The binder covers a target surface built from strands, the loops beside them and part of a helix, where exposed hydrophobic side chains lie among charged ones. The target is a Phage-Barnase-EndoU-ColicinE5/D-RelE like nuclease 2 domain-containing protein from the DPANN group, and the binder is an 83-residue minibinder.

Target sequence: MVWIFEVKDKSGRRIHLSRERWLHINQEHPEVADYLKELEGAIKNPAKITTHSIDENVKYYYQYFKNRESPAKYLLLIVKYLNGHGFIITAYFVKSIK

Starting binder sequence: MSEYDSEMGMIGILEKDGKIYLMTLVDEKDVKKVADFARSLGLKVVAEIPVLVIIKSKGKNREEAIKEAEKIAKKFGLKLKLN

The two are predicted to dock like this:
């Protein structure tokens, strides 16, 4: 089993990014391709975490990037918790936290 | 062929505030297809975002919701996660 990375968030839960998910993210959201280290950082020390209103095992991790040329300055990671661990299902930039 | 094991391609049951929902994790390219199929069964899609579709069950209980989930799972080859 090979992860691009696996890190713990502040609550101690393990969250990983698989190679398959990273390849998918690069294909669908190419603006994220240069932000791999920042994905890891957003798990470890997020600016904000929100929880999906229906599925409490889906969490949105946000990190702010003031100097981006785009109005979409928030890196959003969508994380699903399953079987006692989490994985990044996708990541992209958004204009605001919601 | 991917060597990676992913939790993608699954459907499960969620219960929240006395309501029952179906939840799917599918690739972004399949989100609309799953949502449209659920609507064709007369179900209400209440979340349709990248990789996640949440569907309000019409079932009175978990057993009826499982039957709804089985139809969707069979259509798209999803793993049914009931535990």

All structures and binding outcomes here are computed, not measured at the bench. Each variant is made from, and compared with, the best design so far, called the working design.

Q: Would swapping the working design for the leucine 25 to valine variant improve predicted binding?

A: No, it is a setback. Binder Leu25, on the second strand, rests against target Lys80. With valine, the binder has no reliable placement, so new contacts are unknown, but the shorter side chain may fail to reach the lysine.

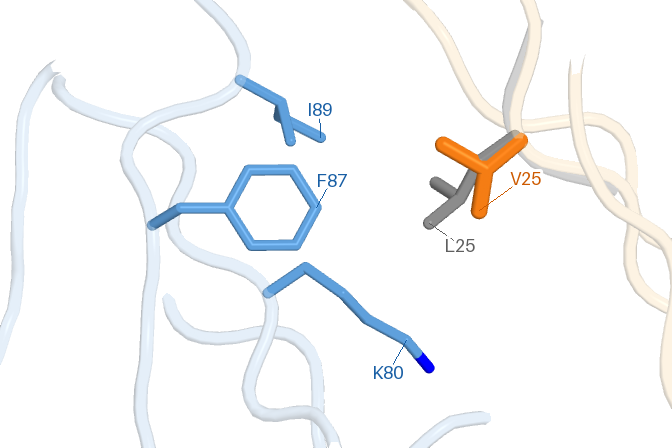
Leucine 25 to valine is overlaid on the earlier design's pose near target Lys80, Phe87 and Ile89, with the old side chain gray, the new orange and target residues blue. In every panel, a dashed line is a polar contact in that particular model; the description keeps to bonds found in a majority of the models.

Q: A quick check on glutamate 7 to tyrosine: predicted gain, loss or wash?

A: A gain, and the mutation is kept. Both side chains at this binder loop position lie against target Leu82 and Phe87. Binder Tyr4 leaves target Glu20 for Phe87, and binder Val51 picks up target Thr90. The benefit may come from a ring suiting this hydrophobic patch or from those neighboring adjustments.

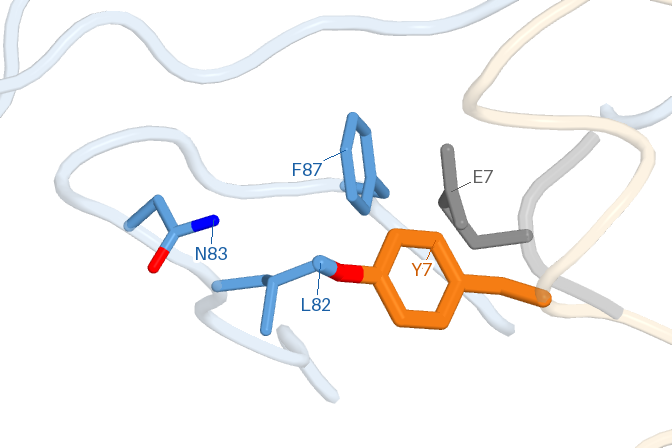
Glutamate 7 to tyrosine appears beside target Leu82, Asn83 and Phe87.

Q: Might tyrosine 4 to arginine, glutamate 28 to isoleucine and valine 51 to leucine together make a weaker binder?

A: Yes, a far weaker one is predicted. Beforehand, binder loop residues Tyr4 and Val51 meet target Met1, Trp3 and Phe87, and Ile89 and Thr90, respectively, while binder Glu28, in the first helix, hydrogen-bonds to target His29. The variant yields no dependable complex, and no single mutation can be blamed.

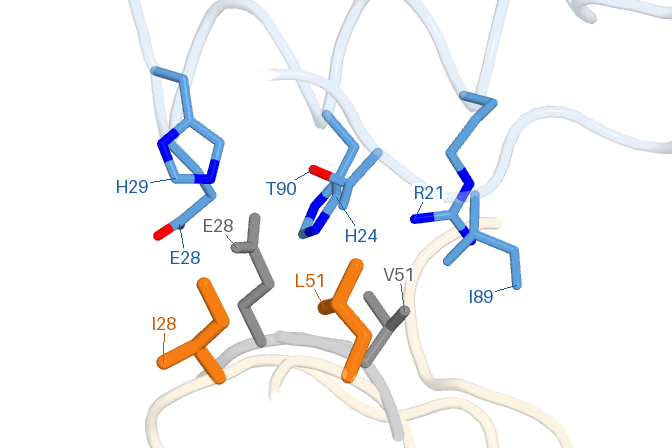
Valine 51 to leucine and glutamate 28 to isoleucine appear with target His29, Ile89 and Thr90.

Q: Can valine 51 to isoleucine out-bind the working design?

A: No, it is predicted to fall short. Binder Val51 sits against target Ile89 and Thr90, and with isoleucine the docking becomes uncertain. Since the mutation adds just one carbon, space here may be tight.

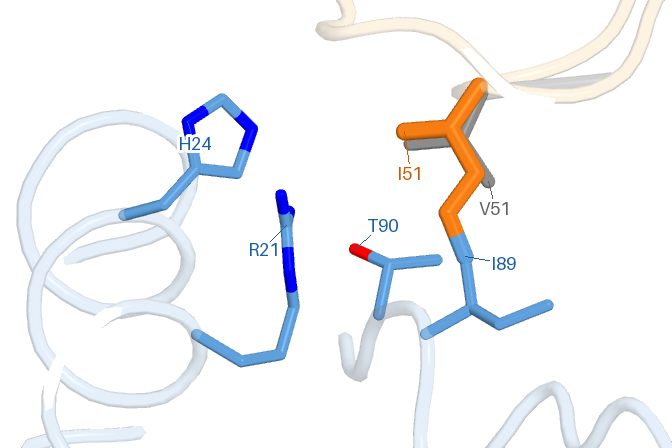
Valine 51 to isoleucine is shown near target Ile89 and Thr90.

Q: Does the leucine 52 to alanine variant bind more tightly in the prediction?

A: No, far less tightly. Binder Leu52, on the fourth strand, only grazes target His52 and Val58, yet alanine leaves no trustworthy binding arrangement. Such light contacts do not explain the loss; perhaps leucine supports the binder's own fold.

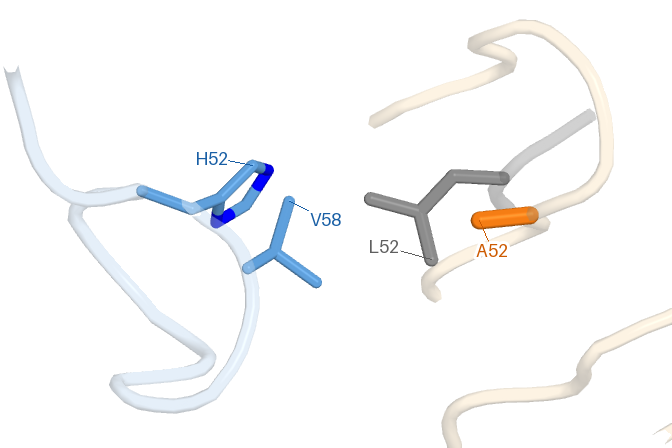
Leucine 52 to alanine is drawn with target His52 and Val58.

Q: Would adopting serine 2 to methionine improve modelled binding?

A: No, it is a lateral change. Binder Ser2, in a loop, has no lasting target contact. Methionine reaches target Met1, but contact between two chain ends may be too mobile to matter. Serine stays.

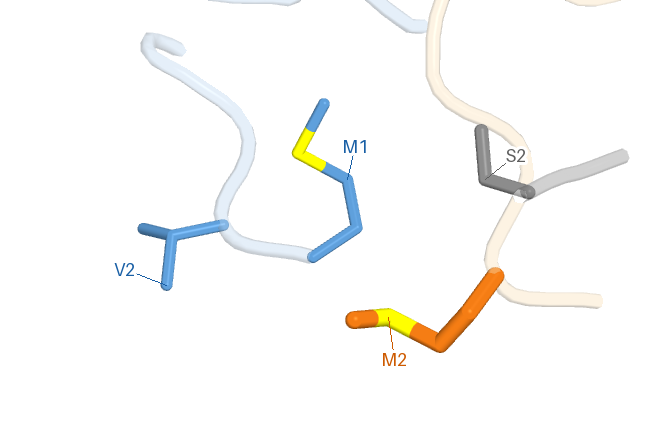
Serine 2 to methionine appears beside target Met1 and Val2.

Q: Is aspartate 27 to serine a computed gain, loss or wash?

A: A wash. Binder loop residue Asp27 forms a salt bridge with target Arg21, whereas serine finds no steady partner, and binder Val51 also loses target Thr90. The bridge seems to add little, as is common when water competes for the charges. Aspartate stays.

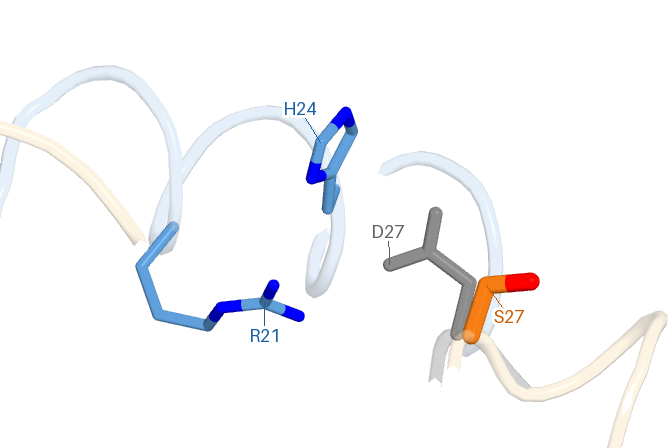
Aspartate 27 to serine is shown near target Arg21 and His24.

Q: Might leucine 14 to tyrosine weaken the binder's hold?

A: Yes, the expected hold is much weaker. Binder Leu14, on the first strand, leans on target Asp55. The tyrosine variant cannot be placed with confidence, possibly because its larger, rigid ring crowds that target loop.

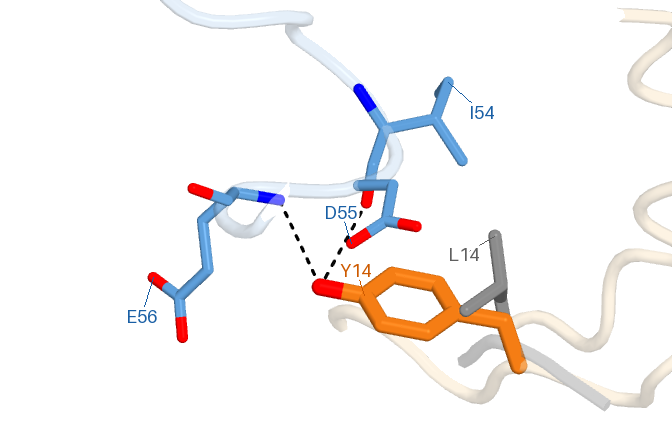
Leucine 14 to tyrosine is drawn with target Ile54, Asp55 and Glu56.

Q: Can glutamate 28 to asparagine beat the working design?

A: No, its predicted binding falls short. Binder Glu28 touches and hydrogen-bonds to target His29, despite the like charge of target Glu28 nearby. Asparagine removes that repulsion but gives no settled complex, suggesting that glutamate's reach to the histidine outweighs the cost.

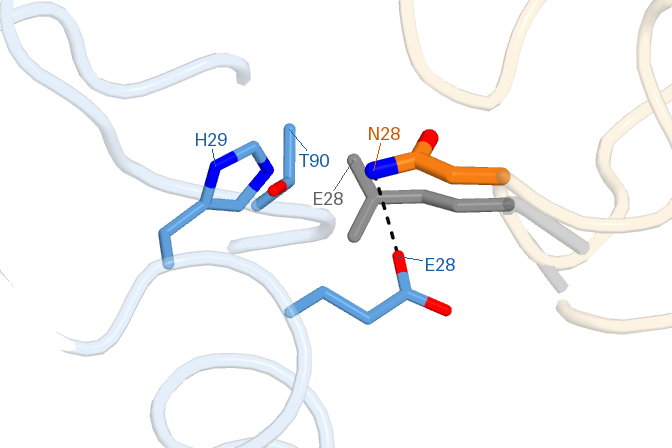
Glutamate 28 to asparagine appears with target Glu28, His29 and Thr90.

Q: Is the methionine 23 to serine variant expected to bind more tightly?

A: No, about as tightly. Binder Met23, on the second strand, brushes target Asp55 and Lys80, and serine keeps only the faint Asp55 contact. Methionine stays, though its bulk apparently contributes little.

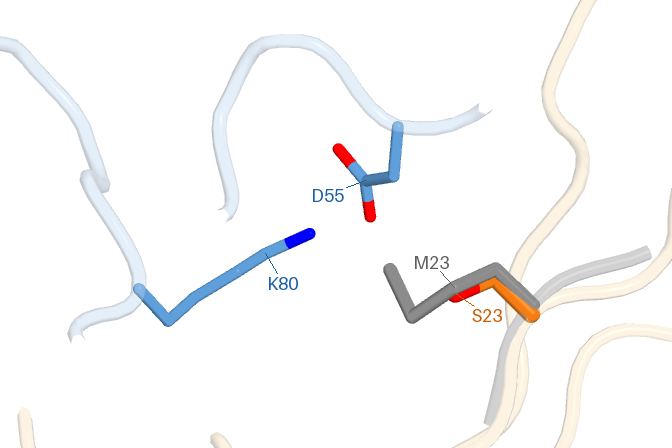
Methionine 23 to serine is shown beside target Asp55 and Lys80.

Q: Would taking up methionine 23 to glutamate improve predicted binding?

A: Yes, an improvement, and it joins the working design. In place of methionine's glancing contacts, binder Glu23 forms a salt bridge with target Lys80 and presses against target Asp55. The bridge probably outweighs both the repulsion from Asp55 and a lost contact between binder Ile49 and target Tyr60.

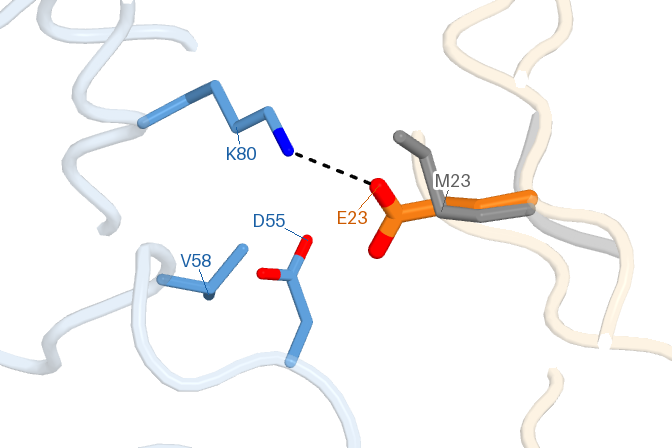
Methionine 23 to glutamate is drawn with target Asp55, Val58 and Lys80.

Q: A quick check on alanine 47 to serine: gain, loss or wash?

A: A predicted gain, which is carried forward. Binder Ala47, on the third strand, scarcely reaches target His52, while serine hydrogen-bonds to it. Binder Lys16 also gains target Ile54, as binder Met8 loses target Ile89. The hydroxyl plausibly helps by adding a polar partner with little bulk.

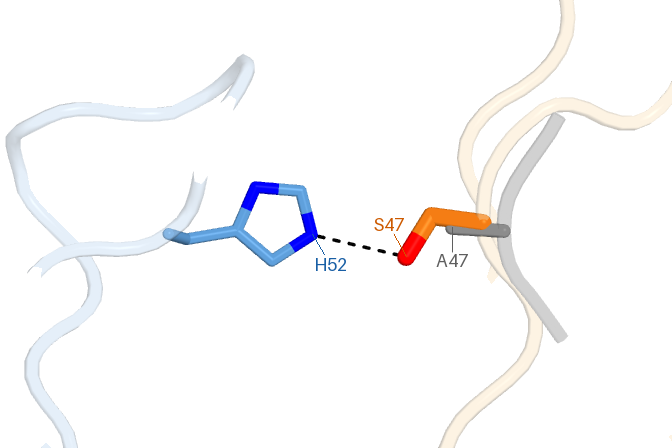
Alanine 47 to serine appears beside target His52.

Q: Might glutamate 23 to asparagine make this a weaker binder?

A: Yes, far weaker by prediction. Binder Asn23 hydrogen-bonds to target Asp55 and ends the repulsion there, but gives up the salt bridge to target Lys80. That loss is probably only part of the reason, since uncharged methionine and serine are tolerated earlier.

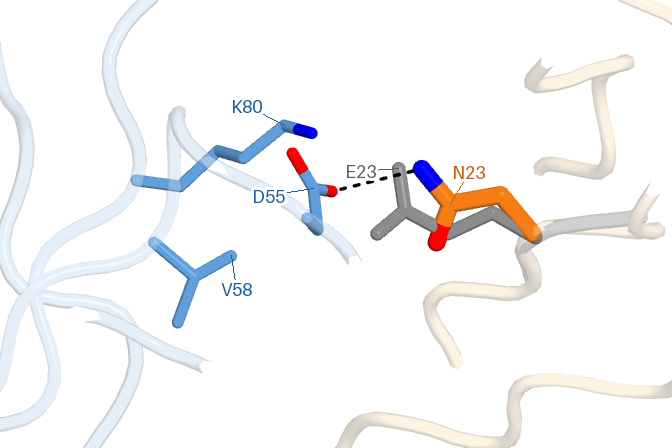
Glutamate 23 to asparagine is shown with target Asp55, Val58 and Lys80.

Q: Can tyrosine 7 to methionine out-bind the working design?

A: No, they tie in modelled affinity. Binder Met7 keeps tyrosine's contacts with target Leu82 and Phe87 and adds target Lys80. An aromatic ring therefore seems unnecessary here, although tyrosine is retained.

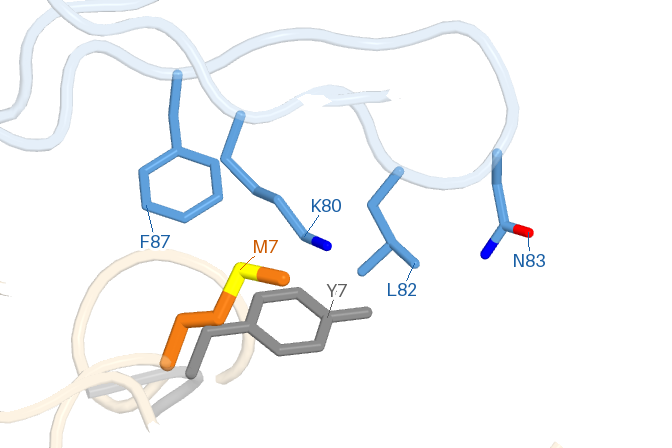
Tyrosine 7 to methionine is drawn near target Lys80, Leu82 and Phe87.

Q: Does the lysine 81 to tryptophan variant bind more tightly?

A: No, it is computed to bind about as tightly. Binder Lys81, in a loop, skims target Leu82, and tryptophan makes fuller contact, while binder Met8 loses target Arg21. These changes may cancel, and the mutation is not kept.

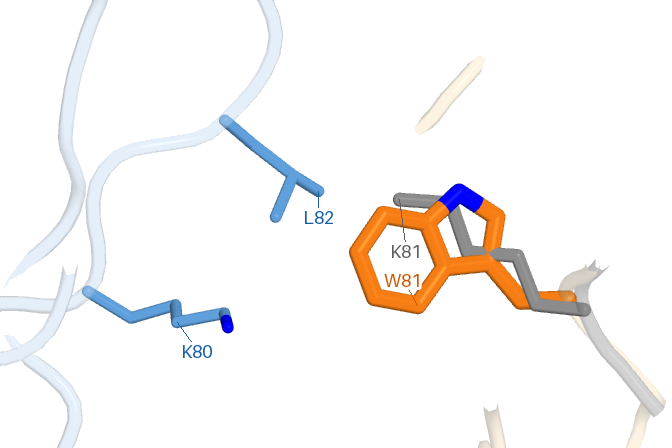
Lysine 81 to tryptophan appears with target Lys80 and Leu82.

Q: Would switching to the isoleucine 54 to tyrosine variant improve the design?

A: No, a setback is predicted. Binder Ile54, on the fourth strand, meets the target's own Ile54. Tyrosine keeps that contact, adds target His52 and hydrogen-bonds to target Asp55. Meanwhile binder Leu52 gains target Ile89, and binder Tyr7 loses target Phe87. Fitting the ring may shift the binder, so local gains carry a cost elsewhere.

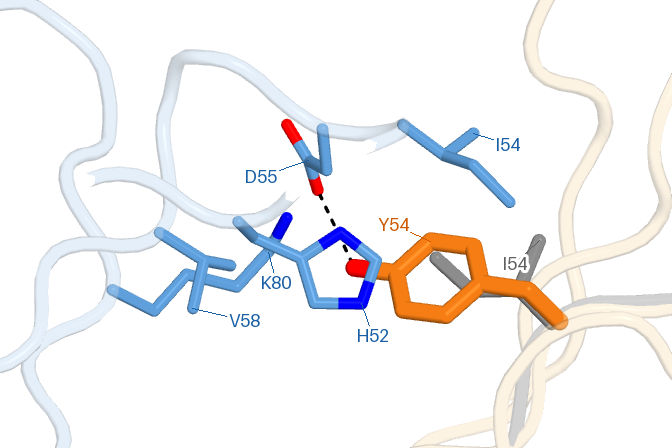
Isoleucine 54 to tyrosine is shown among target His52, Ile54 and Asp55.

Q: Is lysine 81 to serine an expected gain, loss or wash?

A: A wash, so lysine stays. Binder Ser81 loses lysine's slight contact with target Leu82. With large and small replacements faring alike, this position looks peripheral.

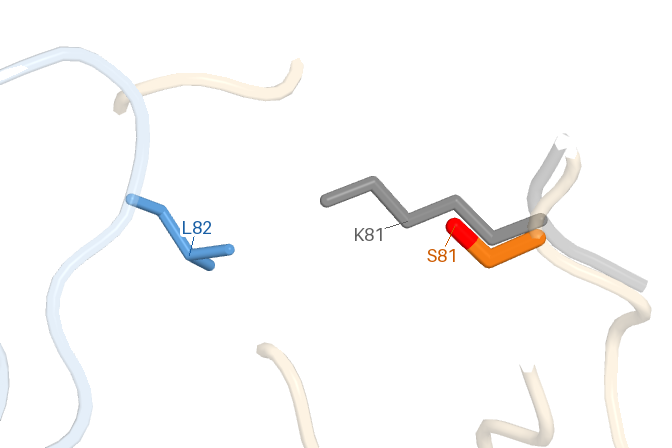
Lysine 81 to serine is drawn beside target Leu82.

Q: Might tyrosine 7 to glutamate, glycine 9 to asparagine and valine 51 to alanine together give a weaker binder?

A: Not weaker; it is predicted to be stronger, in fact, and all three are kept. Binder Glu7 gives up target Leu82, keeps Phe87 and hydrogen-bonds to His16. Binder position 9, on the first strand, has no stable target contact before or after. Binder Ala51 still meets target Ile89, which binder Met8 regains, perhaps because alanine leaves room. No mutation can take sole credit, and the return of the original glutamate suggests that the preference at position 7 depends on its surroundings.

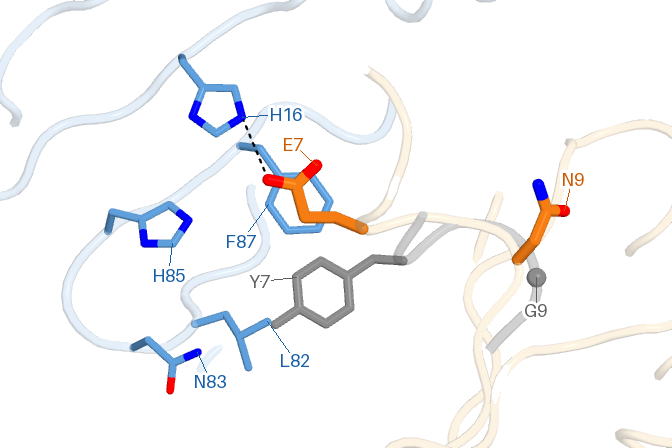
Tyrosine 7 to glutamate and glycine 9 to asparagine appear with target His16, Leu82 and Phe87.

This last variant is the best overall, with far better predicted binding than the start and a confidently modelled interface. Its net mutations are glycine 9 to asparagine, methionine 23 to glutamate, alanine 47 to serine and valine 51 to alanine.

Final binder sequence: MSEYDSEMNMIGILEKDGKIYLETLVDEKDVKKVADFARSLGLKVVSEIPALVIIKSKGKNREEAIKEAEKIAKKFGLKLKLN

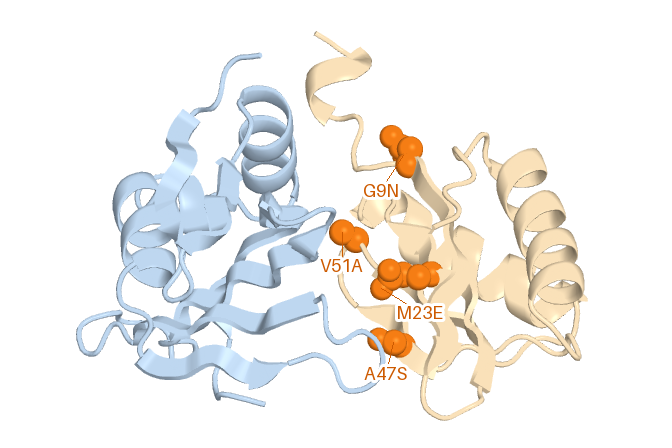
The final complex shows the target in pale blue and the binder in pale orange, with side chains that differ from the start as orange spheres.

Against this target, the predictions favor well-placed polar groups on the binder: glutamate at 23 for target Lys80, serine at 47 for target His52 and glutamate at 28 for target His29. Alongside them, they favor medium-sized aliphatic side chains, with leucine at binder positions 14, 25 and 52 and isoleucine at 54, and a small residue at 51 against target Ile89. Binder position 7 can cover target Phe87 with tyrosine, methionine or, in the final setting, glutamate, while the changes tried at 2, 27 and 81 matter little.

The predictions disfavor tyrosine at binder positions 14 and 54, anything larger than valine at 51, trimming the leucines at 25 and 52, and asparagine in place of glutamate at 23 or 28.